The target is the regulatory protein RecX from Serratia.

Target sequence: MISYCYQHNWLDDRRFANSFIASRSRKGYGAQRIRSELMQKGVDKEIVQDALAECEIDWCEQAREIALRKFGDPLPVEWKEKAKVLRYLLYRGFFQEEIQSIYRDFAQ

Starting nanobody, numbered sequentially: QVQLVESGGGLVRTGGSLRLSCAASGSIYKNYEFKWYRQAPGLQREWIATIDVFGLTDYASSVEGRFTGSRENEETVYLYLNNLEPEDTAVYYCEVFEYLEEETYWGQGTQVTVSS

In silico complex, binder last:
């Protein structure tokens, strides 16, 4: 194994992944989408996993914030309109538990 | 590439019941939304049920109250067909949509035949 070249590529990919995560999360994308996009760009899966684990993004709060921006505050509670919110967040690539959490707060 | 396996069809008498199953595999994301359709001879394919990623269900009026969809897990759903009538005779198809890949896949269908 050519250790220097291999380690140099991983450092460049790590820096790219960190920057990409920060940028895409600000645009309202969830961790599943960001992981998919990074892997499509050729970043090694372990680098992607470590970069996502390292980030201090509250994905549940991000999901809520993006939903409020798209659908308004308060979020709709009628089942047909609620379904639109949930589908939107699925397309944005949030995990199912993160998506479901945005409505559990109002039920308290 | 997602693959679908449908099963559970068969021959039953009027008033009988069947359980159809649909299993999807091949996506690491597993955000599957399942839909059931049926097609009787000479008719257009008809949507009959949706089971979303979260297990919520919706039904066509023609089957509401008699058919029940449920989600076993991320990859498998059932459709319970109760109080079957000869008019329910059709090939039943499972469709799945995966939200991250944004692709739709179809099963080959399973035959349900309801005799008088």
């Amino acid at each position: 194994m050519i250790s220097y070249c291999y380690q140099h590529n991983w450092l460049d990919d790590r820096r790219f992944a960190n920057s990409f995560i920060a940028s895409r999360s600000r645009k309202g994308y969830g961790a599943q989408r960001i992981r998919s996009e990074l892997m499509q760009k050729g970043v090694d899966k372990e680098i992607v996993q470590d970069a996502l684990a390292e980030c201090e993004i509250d994905w549940c709060e991000q999901a809520r914030e993006i939903a409020l921006r798209k659908f308004g505050d308060p979020l709709p509670v009628e089942w047909k309109e609620k379904a639109k919110v949930l589908r939107y967040l699925l397309y944005r690539g949030f995990f199912q538990e993160e998506i479901q959490s945005i409505y559990r707060d109002f039920a308290q | 590439q997602v693959q679908l396996v449908e099963s559970g069809g068969g021959l039953v008498r009027t008033g009988g019941s069947l359980r159809l199953s649909c299993a999807a595999s091949g996506s690491i994301y597993k955000n599957y939304e399942f839909k059931w359709y049926r097609q009787a001879p000479g008719l257009q394919r008809e949507w009959i049920a949706t089971i979303d990623v979260f297990g919520l269900t919706d039904y066509a009026s023609s089957v509401e109250g008699r058919f029940t969809g449920s989600r076993e897990n991320e990859e498998t759903v059932y459709l319970y067909l109760n109080n079957l009538e000869p008019e329910d005779t059709a090939v039943y198809y499972c469709e799945v949509f995966e939200y991250l890949e944004e692709e739709t896949y179809w099963g080959q269908g399973t035959q349900v035949t309801v005799s008088s």

All structures and effects on binding described here are computed rather than measured.

## Mutant 1

With F54L and F97D in place, predicted binding falls sharply. In the parent, F54 of CDR2 rests against target residues L86, L90, Q96, I99 and Q100, while F97 of CDR3 meets the target's Y91. The mutant cannot be placed reliably on RecX. Leucine may fill the first patch less fully, and aspartate brings charge to an aromatic contact.

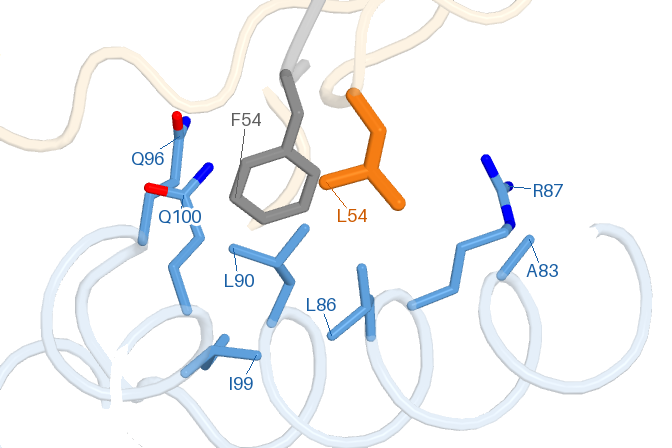
F54L near target residues L86, L90, Q96, I99 and Q100, with the old side chain gray, the new orange and the target's residues blue. Throughout, dashed lines are the polar contacts of just the one model drawn; only those that persist from model to model count as bonds in the text.

## Mutant 2

For Y29Q with F97K, modelled binding deteriorates greatly relative to the parent. Binder Y29, in CDR1, originally touches and hydrogen-bonds to target S36, and binder F97 lies against target Y91. Flexible polar chains may replace these rings poorly, although no dependable complex emerges to confirm this.

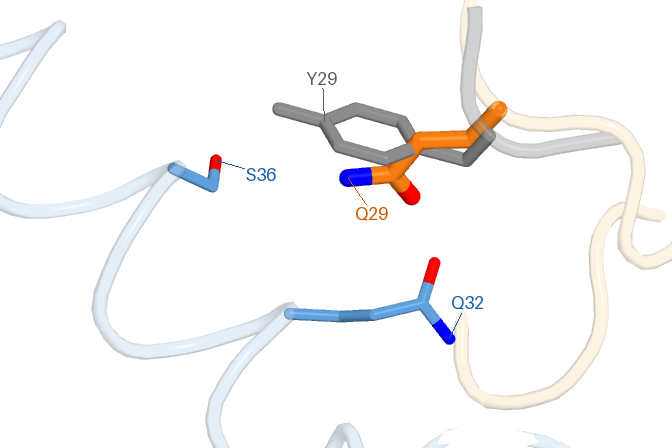
Y29Q laid onto the parent's pose, beside target Q32 and S36.

## Mutant 3

As for Y29F, N31R and Y99L, the binder is predicted to bind far worse, and its placement becomes uncertain. Besides the contact with target S36, the substitutions affect N31, which hydrogen-bonds to target Q32 and Q96, and Y99, which covers target R87, L90 and Y91. Arginine may be too bulky for the former site and leucine too small for the latter.

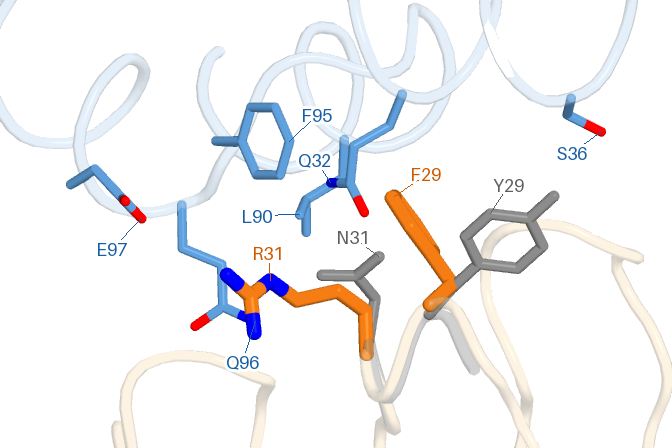
Y29F and N31R laid onto the parent's pose, near target Q32, S36 and Q96.

## Mutant 4

It seems from the predictions that the Y32F and D52L mutant binds much more strongly than the parent, which it replaces. Binder position 32 has no stable target contact before or after. D52 also had none, but L52 settles against target A83 and R87. Further along CDR2, L56 gains contact with target W79 and T57 forms a backbone hydrogen bond to it, while F54 leaves target L90. Leucine plausibly suits the methyl group of alanine and the aliphatic stem of arginine, though neither substitution is tested alone.

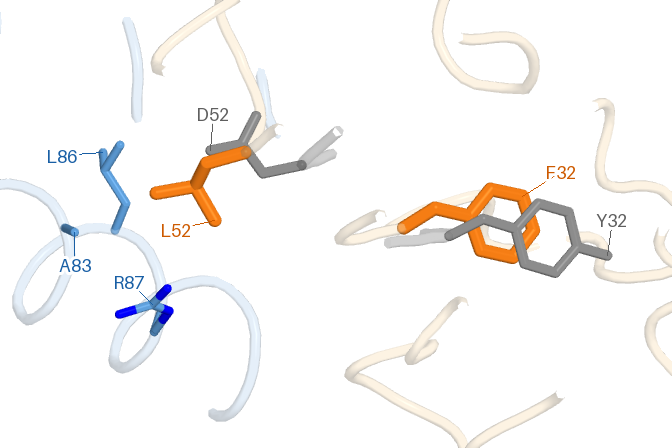
D52L and Y32F, with target A83, L86 and R87.

## Mutant 5

If Y29T and T50Y are introduced, the computed verdict is severe impairment. Binder Y29 only grazes target Q32 and S36, whereas T29 sits against that glutamine. Binder T50 scarcely reaches target R87, whereas Y50 contacts it, hydrogen-bonds to it and also meets target W79. Elsewhere, N31 loses its hydrogen bond to target Q96, and E102 its salt bridge to target R33. These mixed changes do not readily explain so large a decline.

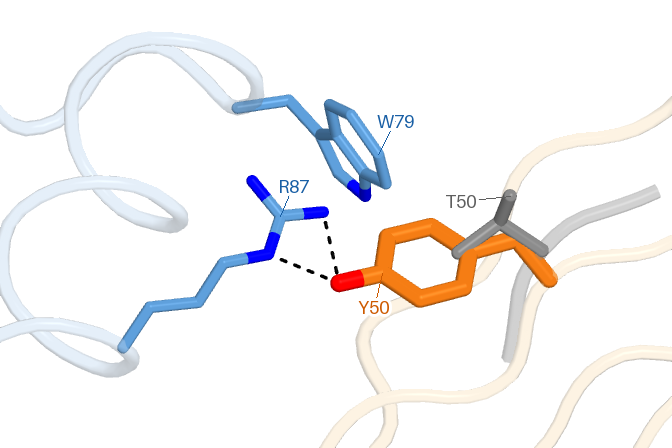
T50Y beside target W79 and R87.

## Mutant 6

Under N31L, F54A and E102F, the interface is expected to become weaker, and the binder shifts. Its residue 31 gives up a hydrogen bond to target Q96 and lies against target A83, L86, R87 and L90. Its residue 102 leaves target R33 and Y91 for Q100 and Y103. Binder A54 keeps none of the phenylalanine's contacts, suggesting that a methyl group cannot span that patch.

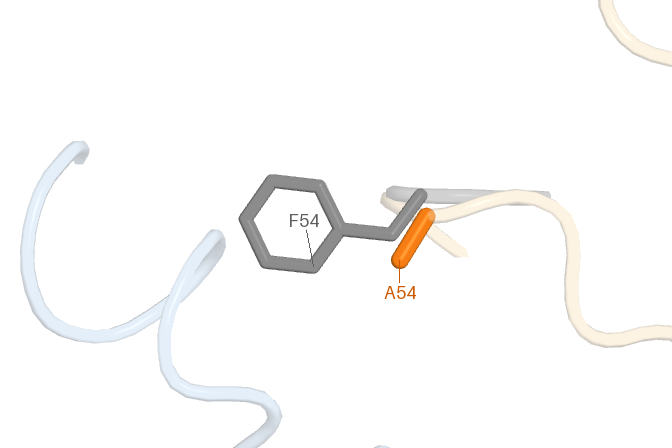
F54A, with the parent laid onto the new pose and no target residue close enough to draw.

## Mutant 7

With L52M and Y99T in place, predicted binding falls steeply, leaving no trustworthy arrangement. The parent's L52 touches target A83 and R87, and its Y99 hydrogen-bonds to that arginine while spanning target R87, L90 and Y91. Threonine retains a hydroxyl but probably lacks the reach, and methionine is more flexible than leucine.

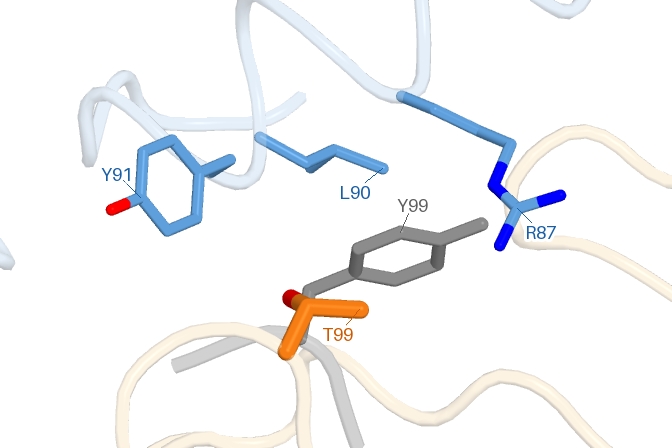
Y99T beside target R87, L90 and Y91.

## Mutant 8

For K30E, N31I and E102I, computed binding deteriorates drastically, and the binding mode is unresolved. In the parent, N31 and the backbone of K30 hydrogen-bond to target Q96, while E102 pairs with target R33. Isoleucine side chains can supply neither hydrogen bonds nor salt bridges, which may contribute. The effect of reversing the charge at position 30 is unclear.

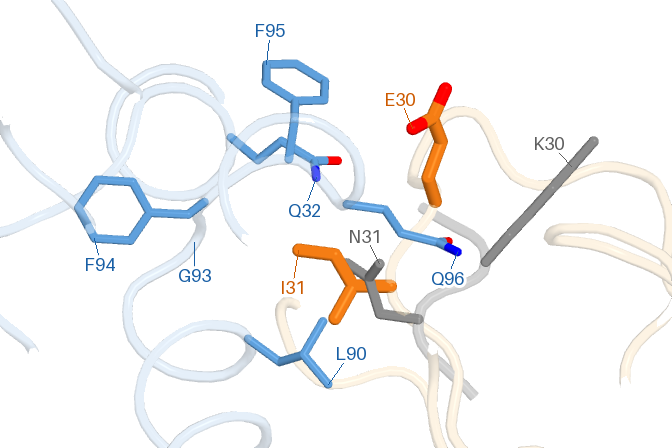
N31I and K30E near target Q32, L90, F94 and Q96.

## Mutant 9

As for I28D, Y29F and K30N, the binder ends up binding better in the model and becomes the parent. Unlike I28, D28 brushes target R35. F29 rests on target Q32 and S36, which the tyrosine only skimmed, and N30 preserves the backbone hydrogen bond to target Q96. Binder N31 exchanges its bond to Q96 for bonds to target Q32 and the backbone of target L90 and F94. Together, the substitutions may seat CDR1 more snugly. The salt bridge from binder E102 to target R33 disappears, so it appears dispensable.

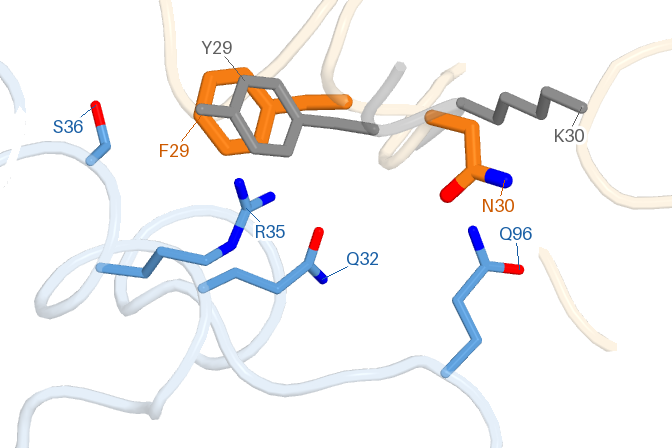
Y29F and K30N with target Q32, R35, S36 and Q96.

## Mutant 10

It seems that the E33F, L52V and Y99N mutant has far lower predicted affinity than the parent, with no well-defined orientation. E33F removes the charge that forms a salt bridge with target R87. The other substitutions shorten side chains around that same arginine: L52, which also touches target A83 and L86, and Y99, which also touches target L90 and Y91.

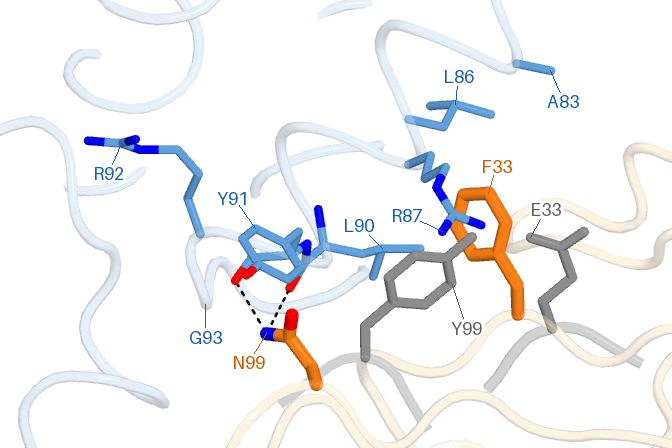
Y99N and E33F near target R87, L90 and Y91.

## Mutant 11

If D28N and L52A are introduced, marked impairment is predicted, and no credible complex results. Binder D28 has only a glancing contact with target R35, whereas L52 lies against target A83, L86 and R87. Lost hydrophobic contact is a plausible cause, although neutralizing the aspartate may also matter.

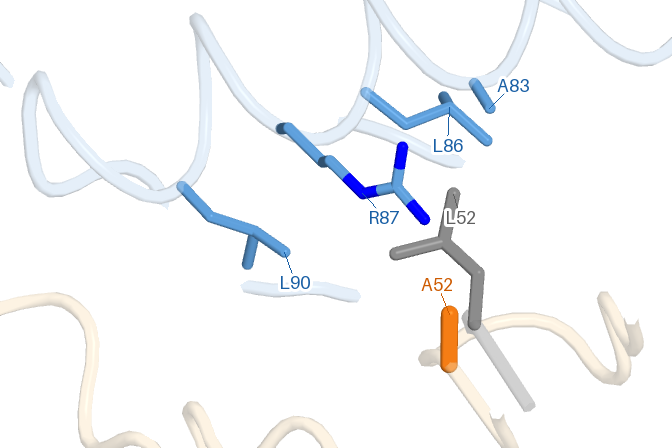
L52A beside target A83, L86, R87 and L90.

## Mutant 12

Under L52Q, L100D and E102V, the modelled interface becomes much weaker and its geometry uncertain. In the parent, L100 contacts target Q32, R33 and G93, and E102 leans on target Y91. Glutamine would bring polarity to the patch at target A83 and L86, and aspartate may be costly to bury even near an arginine.

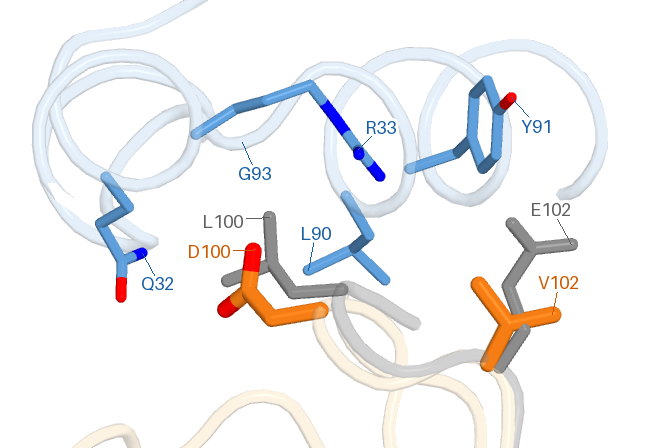
L100D and E102V laid onto the parent's pose, near target Q32, R33, Y91 and G93.

## Mutant 13

With F29M, E33F and F54Y in place, expected binding falls heavily, and the binder finds no convincing position. The substitutions remove the ring against target Q32 and S36, remove the charge facing target R87, and add a hydroxyl to the ring beside target L86 and I99. Any of these could be responsible.

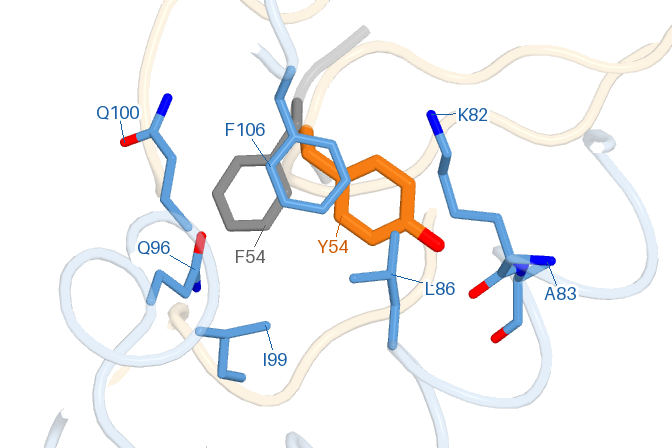
F54Y laid onto the parent's pose, near target L86, Q96, I99 and Q100.

## Mutant 14

For F29L with Y99I, predicted binding deteriorates severely, and no reliable structure is obtained. Both substitutions exchange flat rings for branched aliphatic chains, which probably cover less of target Q32 and S36 at the first site and of target R87, L90 and Y91 at the second.

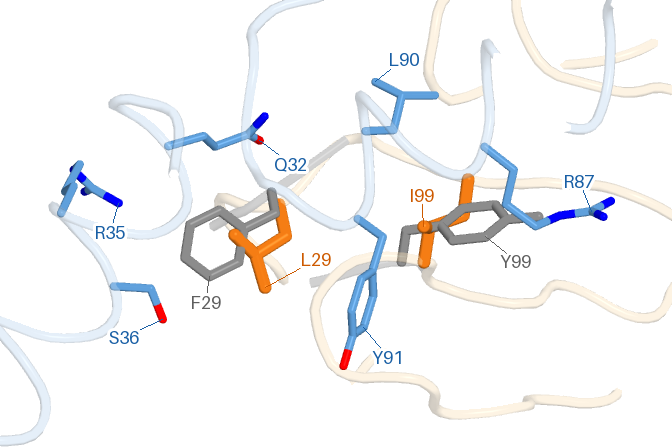
Y99I and F29L with target Q32, S36, R87, L90 and Y91.

## Mutant 15

As for T50P, D58E and Y99M, the binder is computed to bind far worse, without a settled placement. The parent's T50 lightly meets target R87, and its D58 contacts target W79. Proline may distort the strand entering CDR2, glutamate lengthens the acidic side chain, and methionine removes the ring facing target R87, L90 and Y91.

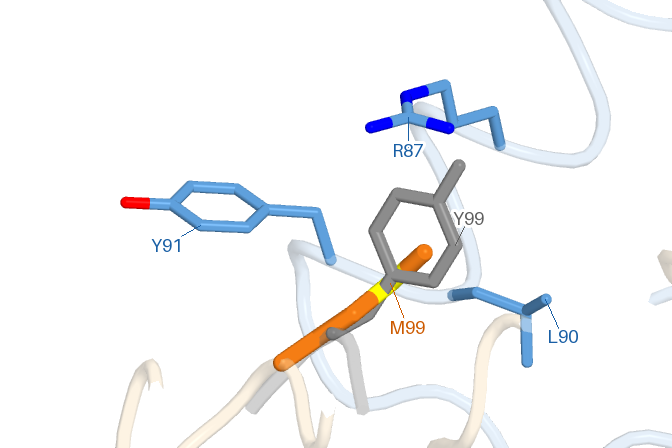
Y99M beside target R87, L90 and Y91.

## Mutant 16

It seems from the calculations that the N30S and N31A mutant binds much less strongly than the parent, and its position is undetermined. Serine could in principle keep the backbone bond to target Q96. Alanine, however, lacks the amide with which N31 can bridge target Q32 and the backbone of L90 and F94, a plausible source of the loss.

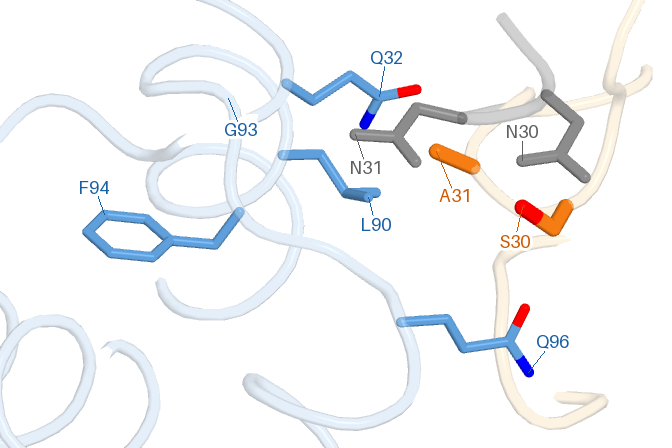
N31A and N30S near target Q32, L90, F94 and Q96.

## The preferred interface

The best design is mutant 9, which carries I28D, Y29F, K30N, Y32F and D52L and is predicted to bind far better than the starting nanobody.

Final sequence: QVQLVESGGGLVRTGGSLRLSCAASGSDFNNFEFKWYRQAPGLQREWIATILVFGLTDYASSVEGRFTGSRENEETVYLYLNNLEPEDTAVYYCEVFEYLEEETYWGQGTQVTVSS

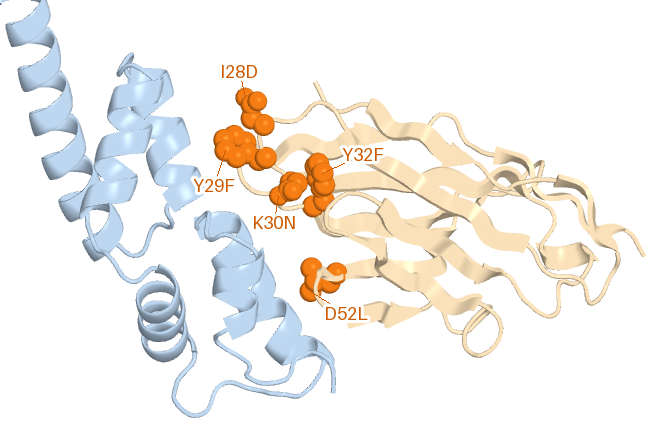
The final complex, with the target pale blue, the binder pale orange and side chains that differ from the start as orange spheres.

The predictions favor a binder that covers the target's helical surface from A83 to Y91 with leucine at 52, valine at 53, phenylalanine at 54 and tyrosine at 99. Binder F29 and L100 flank target Q32, and binder residues 56 to 58 engage target W79. The favored polar anchors are a compact amide at 31 and an acid at 33, opposite target R87.

They disfavor smaller or polar replacements for the binder's L52, loss of the rings at 54 and 99, and replacement of N31 or E33. Because every mutant combines substitutions, these preferences for individual positions remain inferences.